The binding site on this archaeal epoxyqueuosine reductase posed a problem of mixed chemistry. Arginines and acidic side chains lay among small hydrophobic patches and a glycine-rich loop with exposed backbone, so a binder had to accommodate charge, shape and hydrogen bonding together. All structures and outcomes here were computed rather than measured, and remain unverified predictions.

Target sequence: MTDFAKETALEAGAELVGFTSHGDEQVVVLGYPGNGCIDLADLDKKAGMVARRFEELGFESRVISSHNGGGASLRMLAEDAGLGFVGRSGLLITSEYGPRVRLSAVATSAPLATDKNHSVADGCRGCGICEDACPSRAITHRSVEMCRAHVDSQADRRCTICVDVCPYPR

Starting design, a 71-residue minibinder: QLYDEDAVRAALRARGFSEEEIEEAVEEALEEIYEDYYMDRLQLLEPVDDAEAAQRYMIDAMVDYIRRRRQ

Modelled complex:
Amino acid sequence: MTDFAKETALEAGAELVGFTSHGDEQVVVLGYPGNGCIDLADLDKKAGMVARRFEELGFESRVISSHNGGGASLRMLAEDAGLGFVGRSGLLITSEYGPRVRLSAVATSAPLATDKNHSVADGCRGCGICEDACPSRAITHRSVEMCRAHVDSQADRRCTICVDVCPYPR
Amino acid sequence: QLYDEDAVRAALRARGFSEEEIEEAVEEALEEIYEDYYMDRLQLLEPVDDAEAAQRYMIDAMVDYIRRRRQ
Repeated sequence: MTDFAKETALEAGAELVGFTSHGDEQVVVLGYPGNGCIDLADLDKKAGMVARRFEELGFESRVISSHNGGGASLRMLAEDAGLGFVGRSGLLITSEYGPRVRLSAVATSAPLATDKNHSVADGCRGCGICEDACPSRAITHRSVEMCRAHVDSQADRRCTICVDVCPYPR
Repeated sequence: QLYDEDAVRAALRARGFSEEEIEEAVEEALEEIYEDYYMDRLQLLEPVDDAEAAQRYMIDAMVDYIRRRRQ
């Protein structure tokens, strides 16, 4: 099942694929390199393709997204699946793309081998560049509301500074 | 914050959770779950301004949290 799951995810366009568990469910974590705007409907559609392949084999499956909840953080699932580590910025930092990734996941009853011992390097080196660059000081104060207030003040309602300045994957 | 805590509590009551379970879960997990929601959306570089999505996420995540504690 695990090889089938990986092939299916790669066919859907994922470039990072990891496996973990959440409660009684097995989870396929999907990563896509990216910097800038993304079409979330396309991201959910790709995860839906993977979920449907499991359902065709008789397994229960569902897409995990920020809209579908399911009680699981995509960043935490990705870290548990061995795709990276959560950095000082609060972002998932992957070995191949640093923080410049998009995540989705599929929960399934299909039996999968999980990557519980895999980790990316020694975690965040703590360089502090993201803290220093953050215009709202949200990273220093660990306050998502300070970040949100800054984002809301921007003309395009976006801020990518902590992503842009992170030296990873190097 | 993009969610209404009173509405989250009401949704949990509608699911049959006790007031004690709800209060304990809110005290232990509500803020952290919201921070996870926000950071997951930030990772996608998506504007975090959809209150309906946030509300739905908070309810689902709180339900999951309480159920996992029971197990």

The starting design met the target mainly through its second helix and the following loop, with further contacts from its third helix. Each variant was made from, and compared with, the best design so far.

## Variant 1: position 34

With p.Tyr34Lys, the binder was predicted to grip the target about as well as before. In the second helix, Tyr34 had packed against target Val144, whereas lysine formed a salt bridge with target Glu145. The exchange appeared roughly even, and tyrosine was retained.

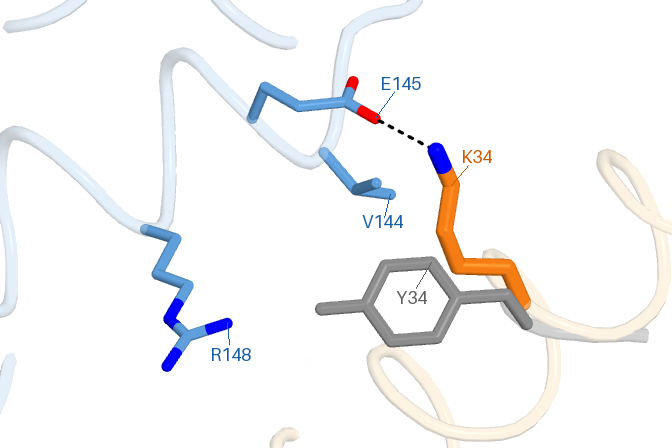
The p.Tyr34Lys edit near target Val144, Glu145 and Arg148, with the old side chain gray, the new one orange and target residues blue. Throughout, dashed lines are the polar contacts of just the one model drawn; the discussion ignores those that don't recur across predictions.

## Variant 2: position 35

Predicted affinity with p.Glu35Ala did not depart from that of the best design so far. Alanine touched target Val144 just as glutamate had, suggesting that the long acidic side chain added little at this helical position. The edit was not kept.

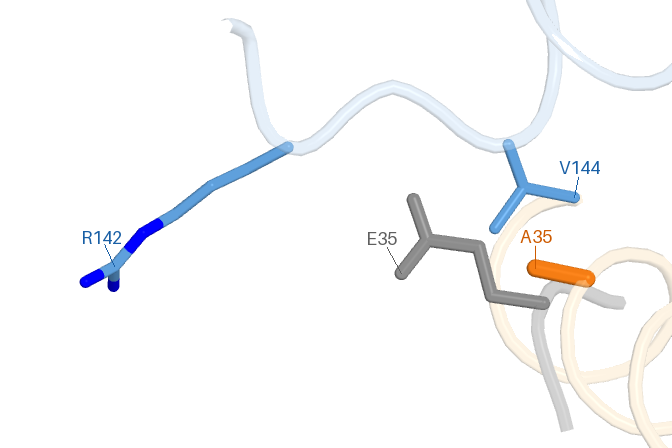
The p.Glu35Ala edit beside target Arg142 and Val144.

## Variant 3: position 45

Checked in silico, p.Leu45Glu looked like an upgrade and was carried forward. This loop residue kept its backbone hydrogen bond to target Arg158 and its packing on Thr160, but stopped touching Arg102. An acid may have suited the arginine-rich surroundings, although no new contact explained the gain.

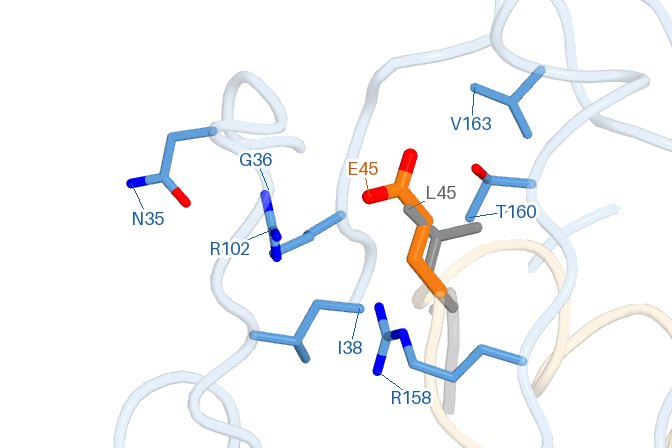
The p.Leu45Glu edit among target Arg102, Arg158, Thr160 and Val163.

## Variant 4: position 41

With p.Arg41Tyr, the modelled grip stayed about the same. Arg41, in the second helix, had rested against target His67, while tyrosine only grazed target Arg157. Neighboring contacts were both gained and lost, and the edit was set aside.

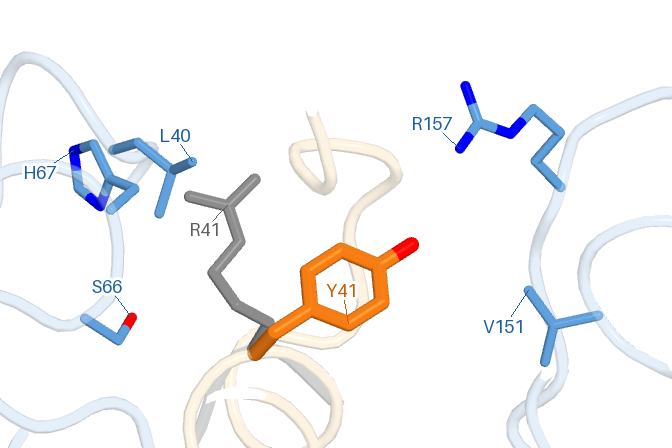
The p.Arg41Tyr edit near target Ser66, His67 and Arg157.

## Variant 5: position 46

Computed affinity with p.Glu46Gln matched that of the best design so far. The loop glutamate had only brushed target Arg158, so its charge probably contributed little in this design. Glutamine settled against target Leu40 as binder Leu44 lost that contact, and it was not adopted.

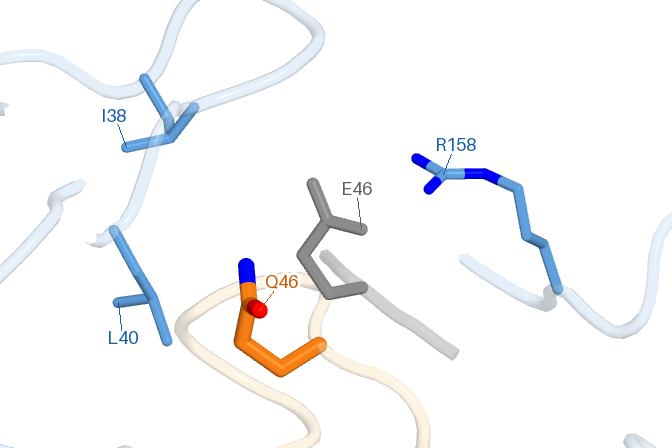
The p.Glu46Gln edit near target Ile38, Leu40 and Arg158.

## Variant 6: position 46

In silico, p.Glu46Arg looked like an even trade. Arginine also lay against target Leu40, while binder Glu45 lost its backbone hydrogen bond to target Arg158. Even charge reversal was tolerated at this stage, and glutamate remained.

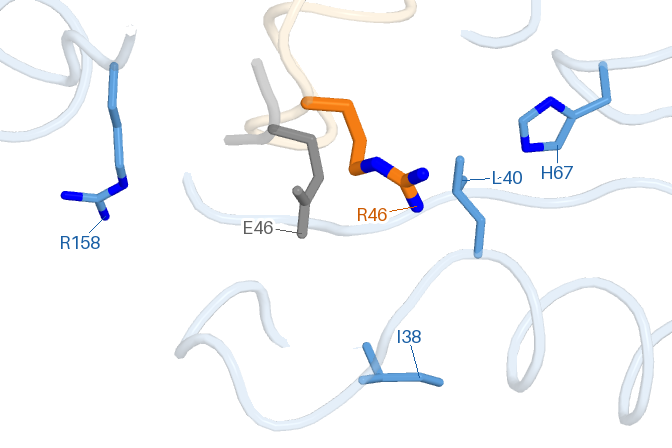
The p.Glu46Arg edit near target Leu40, His67 and Arg158.

## Variant 7: position 57

With p.Tyr57Glu, the binder was expected to hold the target about equally well. This third-helix residue exchanged contact with target Gly69 for contact with His67 in the same loop. The aromatic ring seemed dispensable here, but its replacement offered no advantage and was dropped.

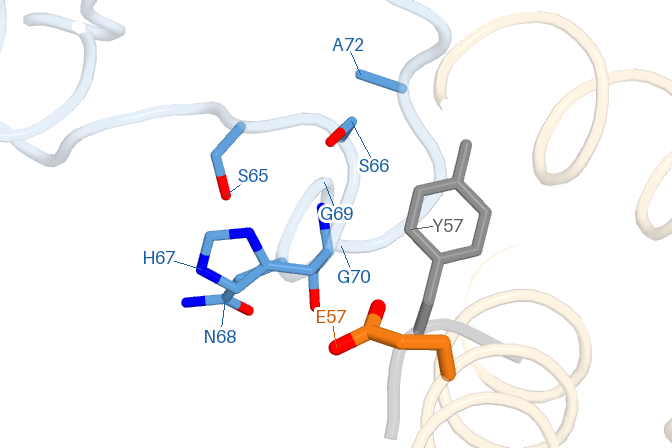
The p.Tyr57Glu edit beside the target loop containing His67 and Gly69.

## Variant 8: position 53

Predicted affinity was essentially unchanged by p.Ala53Pro. Alanine had scarcely reached target His67, whereas proline packed against it. Proline is often tolerated near the start of a helix, as here in the third, but the closer contact brought no evident benefit and was not retained.

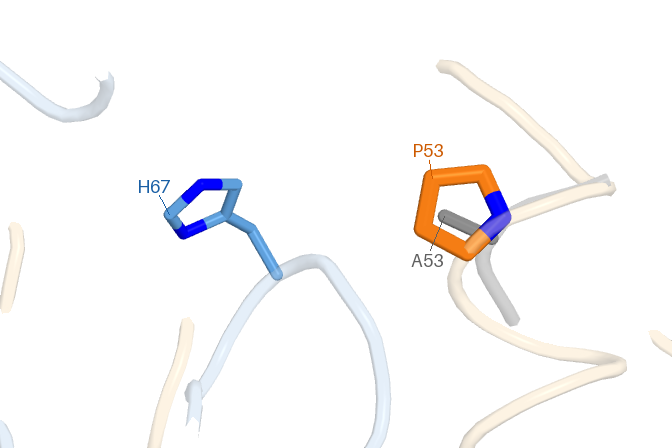
The p.Ala53Pro edit beside target His67.

## Variant 9: position 35

Assessed computationally, p.Glu35Asp looked like an improvement and was kept. Aspartate preserved the contact with target Val144 and added a salt bridge to Arg148. Nearby, binder Tyr34 moved from target Val144 to Arg148, and binder Tyr38 left target Val144 and Cys147 for Val151. Since alanine had made no difference, the gain probably came from the placement of the shorter acid and the accompanying repacking.

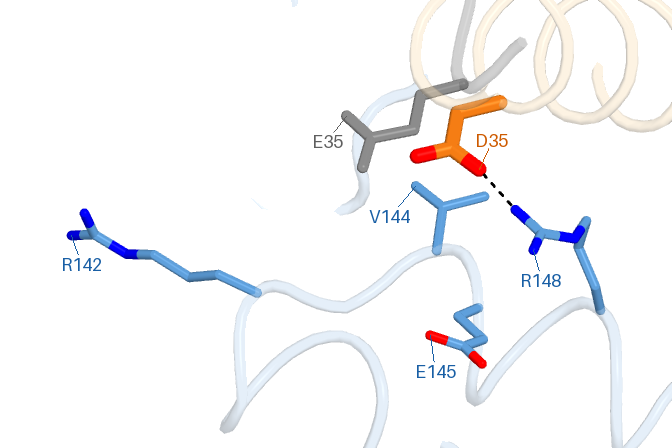
The p.Glu35Asp edit among target Val144, Glu145 and Arg148.

## Variant 10: position 60

With p.Asp60Asn, the binder was predicted to grip the target better, and the edit was carried forward. The hydrogen bond from this third-helix position moved from the backbone of target Gly70 to that of Gly69. Binder Leu44 gained contact with target Ser66 and His67, and binder Tyr57 with target Gly69. An amide can donate as well as accept hydrogen bonds, which may have suited this loop's exposed backbone.

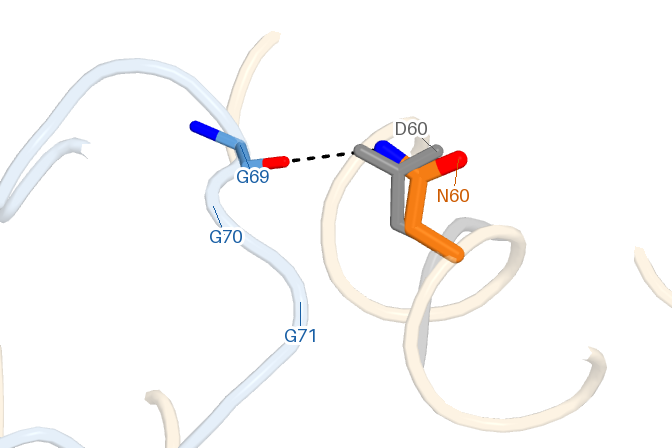
The p.Asp60Asn edit beside target Gly69, Gly70 and Gly71.

## Variant 11: position 34

Predicted affinity with p.Tyr34Glu fell far below that of the best design so far. Tyrosine had packed against target Arg148. Glutamate formed a salt bridge with it instead, but binder Asp35 lost its own bridge and binder Tyr38 left target Val151. The adjacent acids may have competed for the arginine, and the edit was rejected.

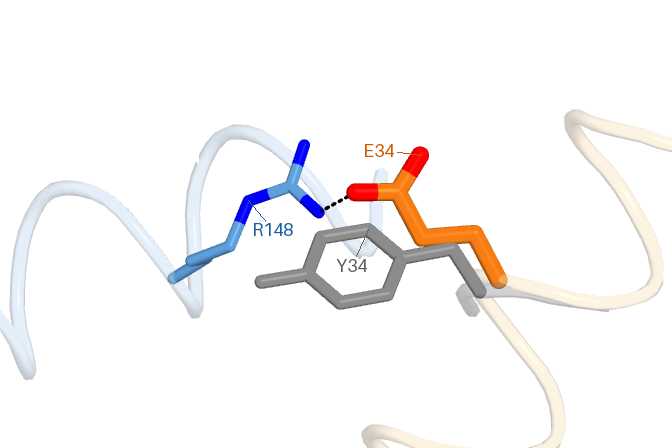
The p.Tyr34Glu edit beside target Arg148.

## Variant 12: position 48

Checked in silico, p.Val48Pro looked like a downgrade and was discarded. The loop valine had packed on target Val151 and paired its backbone with that of Arg157. Proline kept a hydrogen bond to Arg157 but lost the pairing, plausibly because it has no amide hydrogen. The Val151 contact also disappeared, as did the hydrogen bond from binder Tyr38 to target Asp152.

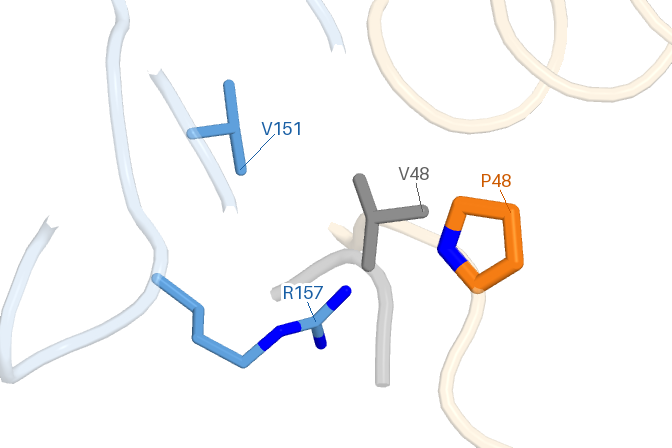
The p.Val48Pro edit near target Val151 and Arg157.

## Variant 13: position 56

With p.Arg56Met, the modelled hold on the target was about the same. This third-helix residue traded a hydrogen bond to target Asn68 for packing against Gly69. Either kind of contact appeared acceptable, and arginine stayed.

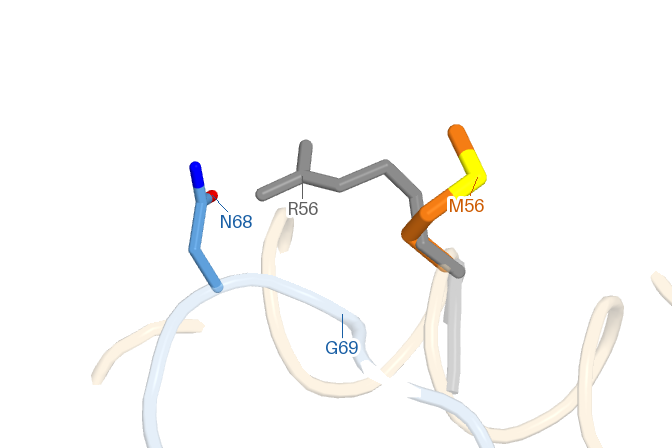
The p.Arg56Met edit beside target Asn68 and Gly69.

## Variant 14: position 43

Computed affinity declined sharply with p.Gln43Lys, which was not kept. Near the end of the second helix, Gln43 had nestled against target Arg75, Leu91 and Leu92 and hydrogen-bonded to the backbone of Leu92 and Pro99. Lysine made only glancing contact with target Leu91 and Cys159. It probably could not reproduce the amide's bonding geometry, and its charge may have been unwelcome near the target's Arg75.

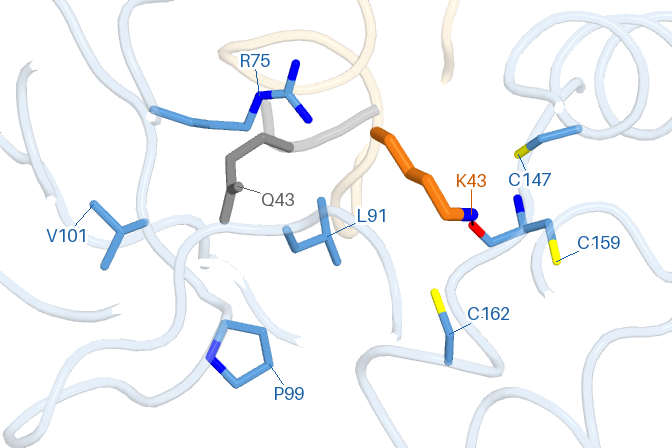
The p.Gln43Lys edit among target Arg75, Leu91, Pro99 and Cys159.

## Variant 15: position 35

In silico, p.Asp35Glu looked like a large downgrade, so aspartate remained. The restored glutamate still touched target Val144 but lost the salt bridge to Arg148. Binder Tyr34 also left that arginine, and binder Tyr38 shifted from target Val151 and Asp152 back to Val144 and Cys147. This reversal supported the inference that side-chain length, beyond charge alone, set the local arrangement.

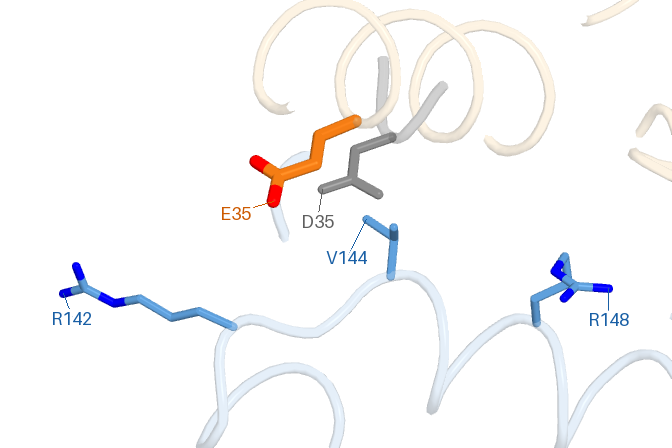
The p.Asp35Glu edit near target Val144 and Arg148.

## Variant 16: position 60

With p.Asn60Thr, the binder was predicted to grip the target less well. Threonine packed against target Gly71 but gave up the hydrogen bond to the Gly69 backbone, and binder Arg68 lost contact with target His22 and Gly23. The shorter, branched side chain may have been unable to reach the same backbone partner. Asparagine was retained.

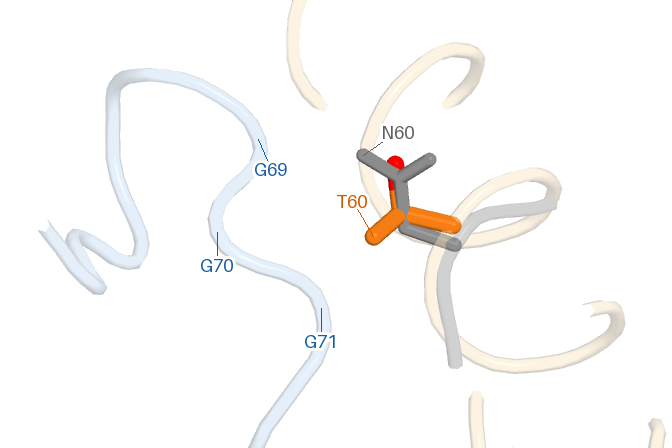
The p.Asn60Thr edit beside target Gly69, Gly70 and Gly71.

## Variant 17: position 46

Predicted affinity with p.Glu46Gln declined from that of the best design so far, although the same edit had been neutral earlier. Glu46 now packed on target Leu40 and formed a salt bridge with Arg102, and glutamine preserved neither well. Binder Glu45 took over the bridge, but binder Leu44 lost its packing and backbone hydrogen bond with that arginine. The charge at position 46 apparently mattered once it had a partner, and glutamate stayed.

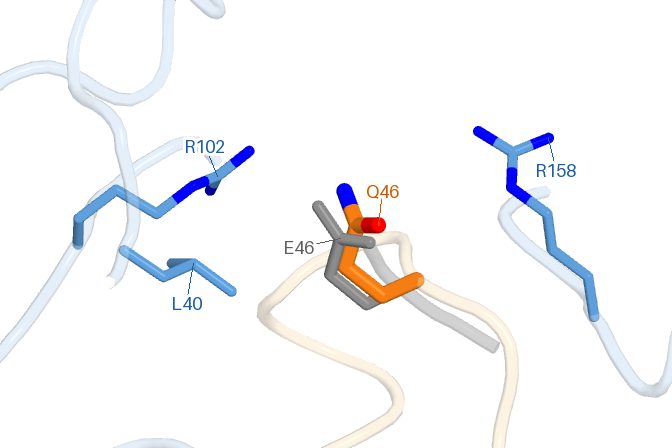
The p.Glu46Gln edit near target Leu40, Arg102 and Arg158.

## Variant 18: position 48

Assessed computationally, p.Val48Asp looked like a major setback and was rejected. Aspartate made no stable contact with the target, forfeiting both the packing on Val151 and the backbone bonds to Arg157. Binder Tyr38 again lost its hydrogen bond to target Asp152. Together with the proline result, this suggested that the site needed both a nonpolar side chain and a free backbone amide.

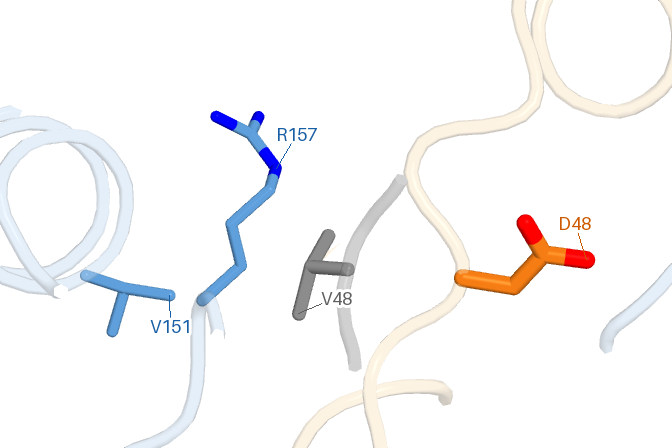
The p.Val48Asp edit near target Val151 and Arg157.

## The final design and the target's preferences

The best design overall carried p.Glu35Asp + p.Leu45Glu + p.Asp60Asn. It was predicted to bind far better than the starting design, with a confidently modelled interface.

Final sequence: QLYDEDAVRAALRARGFSEEEIEEAVEEALEEIYDDYYMDRLQLEEPVDDAEAAQRYMINAMVDYIRRRRQ

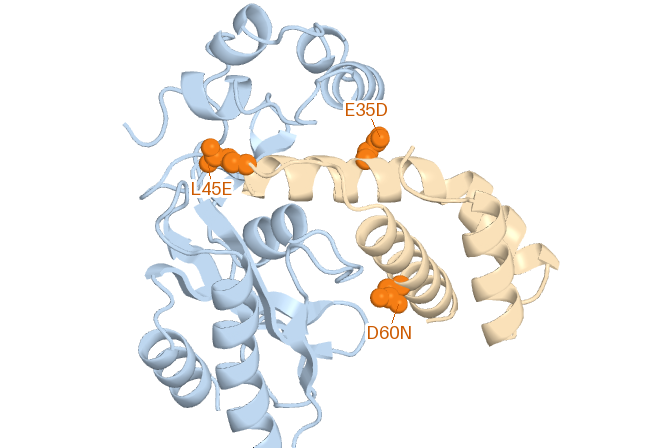
The whole final complex, with the target pale blue, the binder pale orange and side chains that differ from the start shown as orange spheres.

The predictions favored acids placed precisely against the target's arginines. In the final model, binder Asp35 paired with target Arg148, binder Glu45 with target Arg100, and binder Glu46 with target Arg102. Binder Asp36 and Asp40 both engaged target Arg75, while binder Met39 and Leu44 supplied nonpolar packing and binder Tyr38 bridged target Arg148, Val151 and Asp152. These last five positions were never edited, so their importance was inferred from contacts alone.

Where the target offered backbone, the predictions favored neutral amides: binder Gln43 for target Leu92 and Pro99, and binder Asn60 for target Gly69. At binder position 48, they favored valine, which could pack on target Val151 while its backbone paired with Arg157. Binder positions 41, 53, 56 and 57 tolerated the substitutions tried.

The changes to avoid, by these predictions, were an additional acid at binder position 34, a longer acid at 35, lysine at 43, proline or aspartate at 48, threonine at 60, and loss of the charge at 46 once it was paired. Although the site was rich in arginine, the predictions favored negative charge only where it left the neighboring packing and hydrogen bonds largely intact.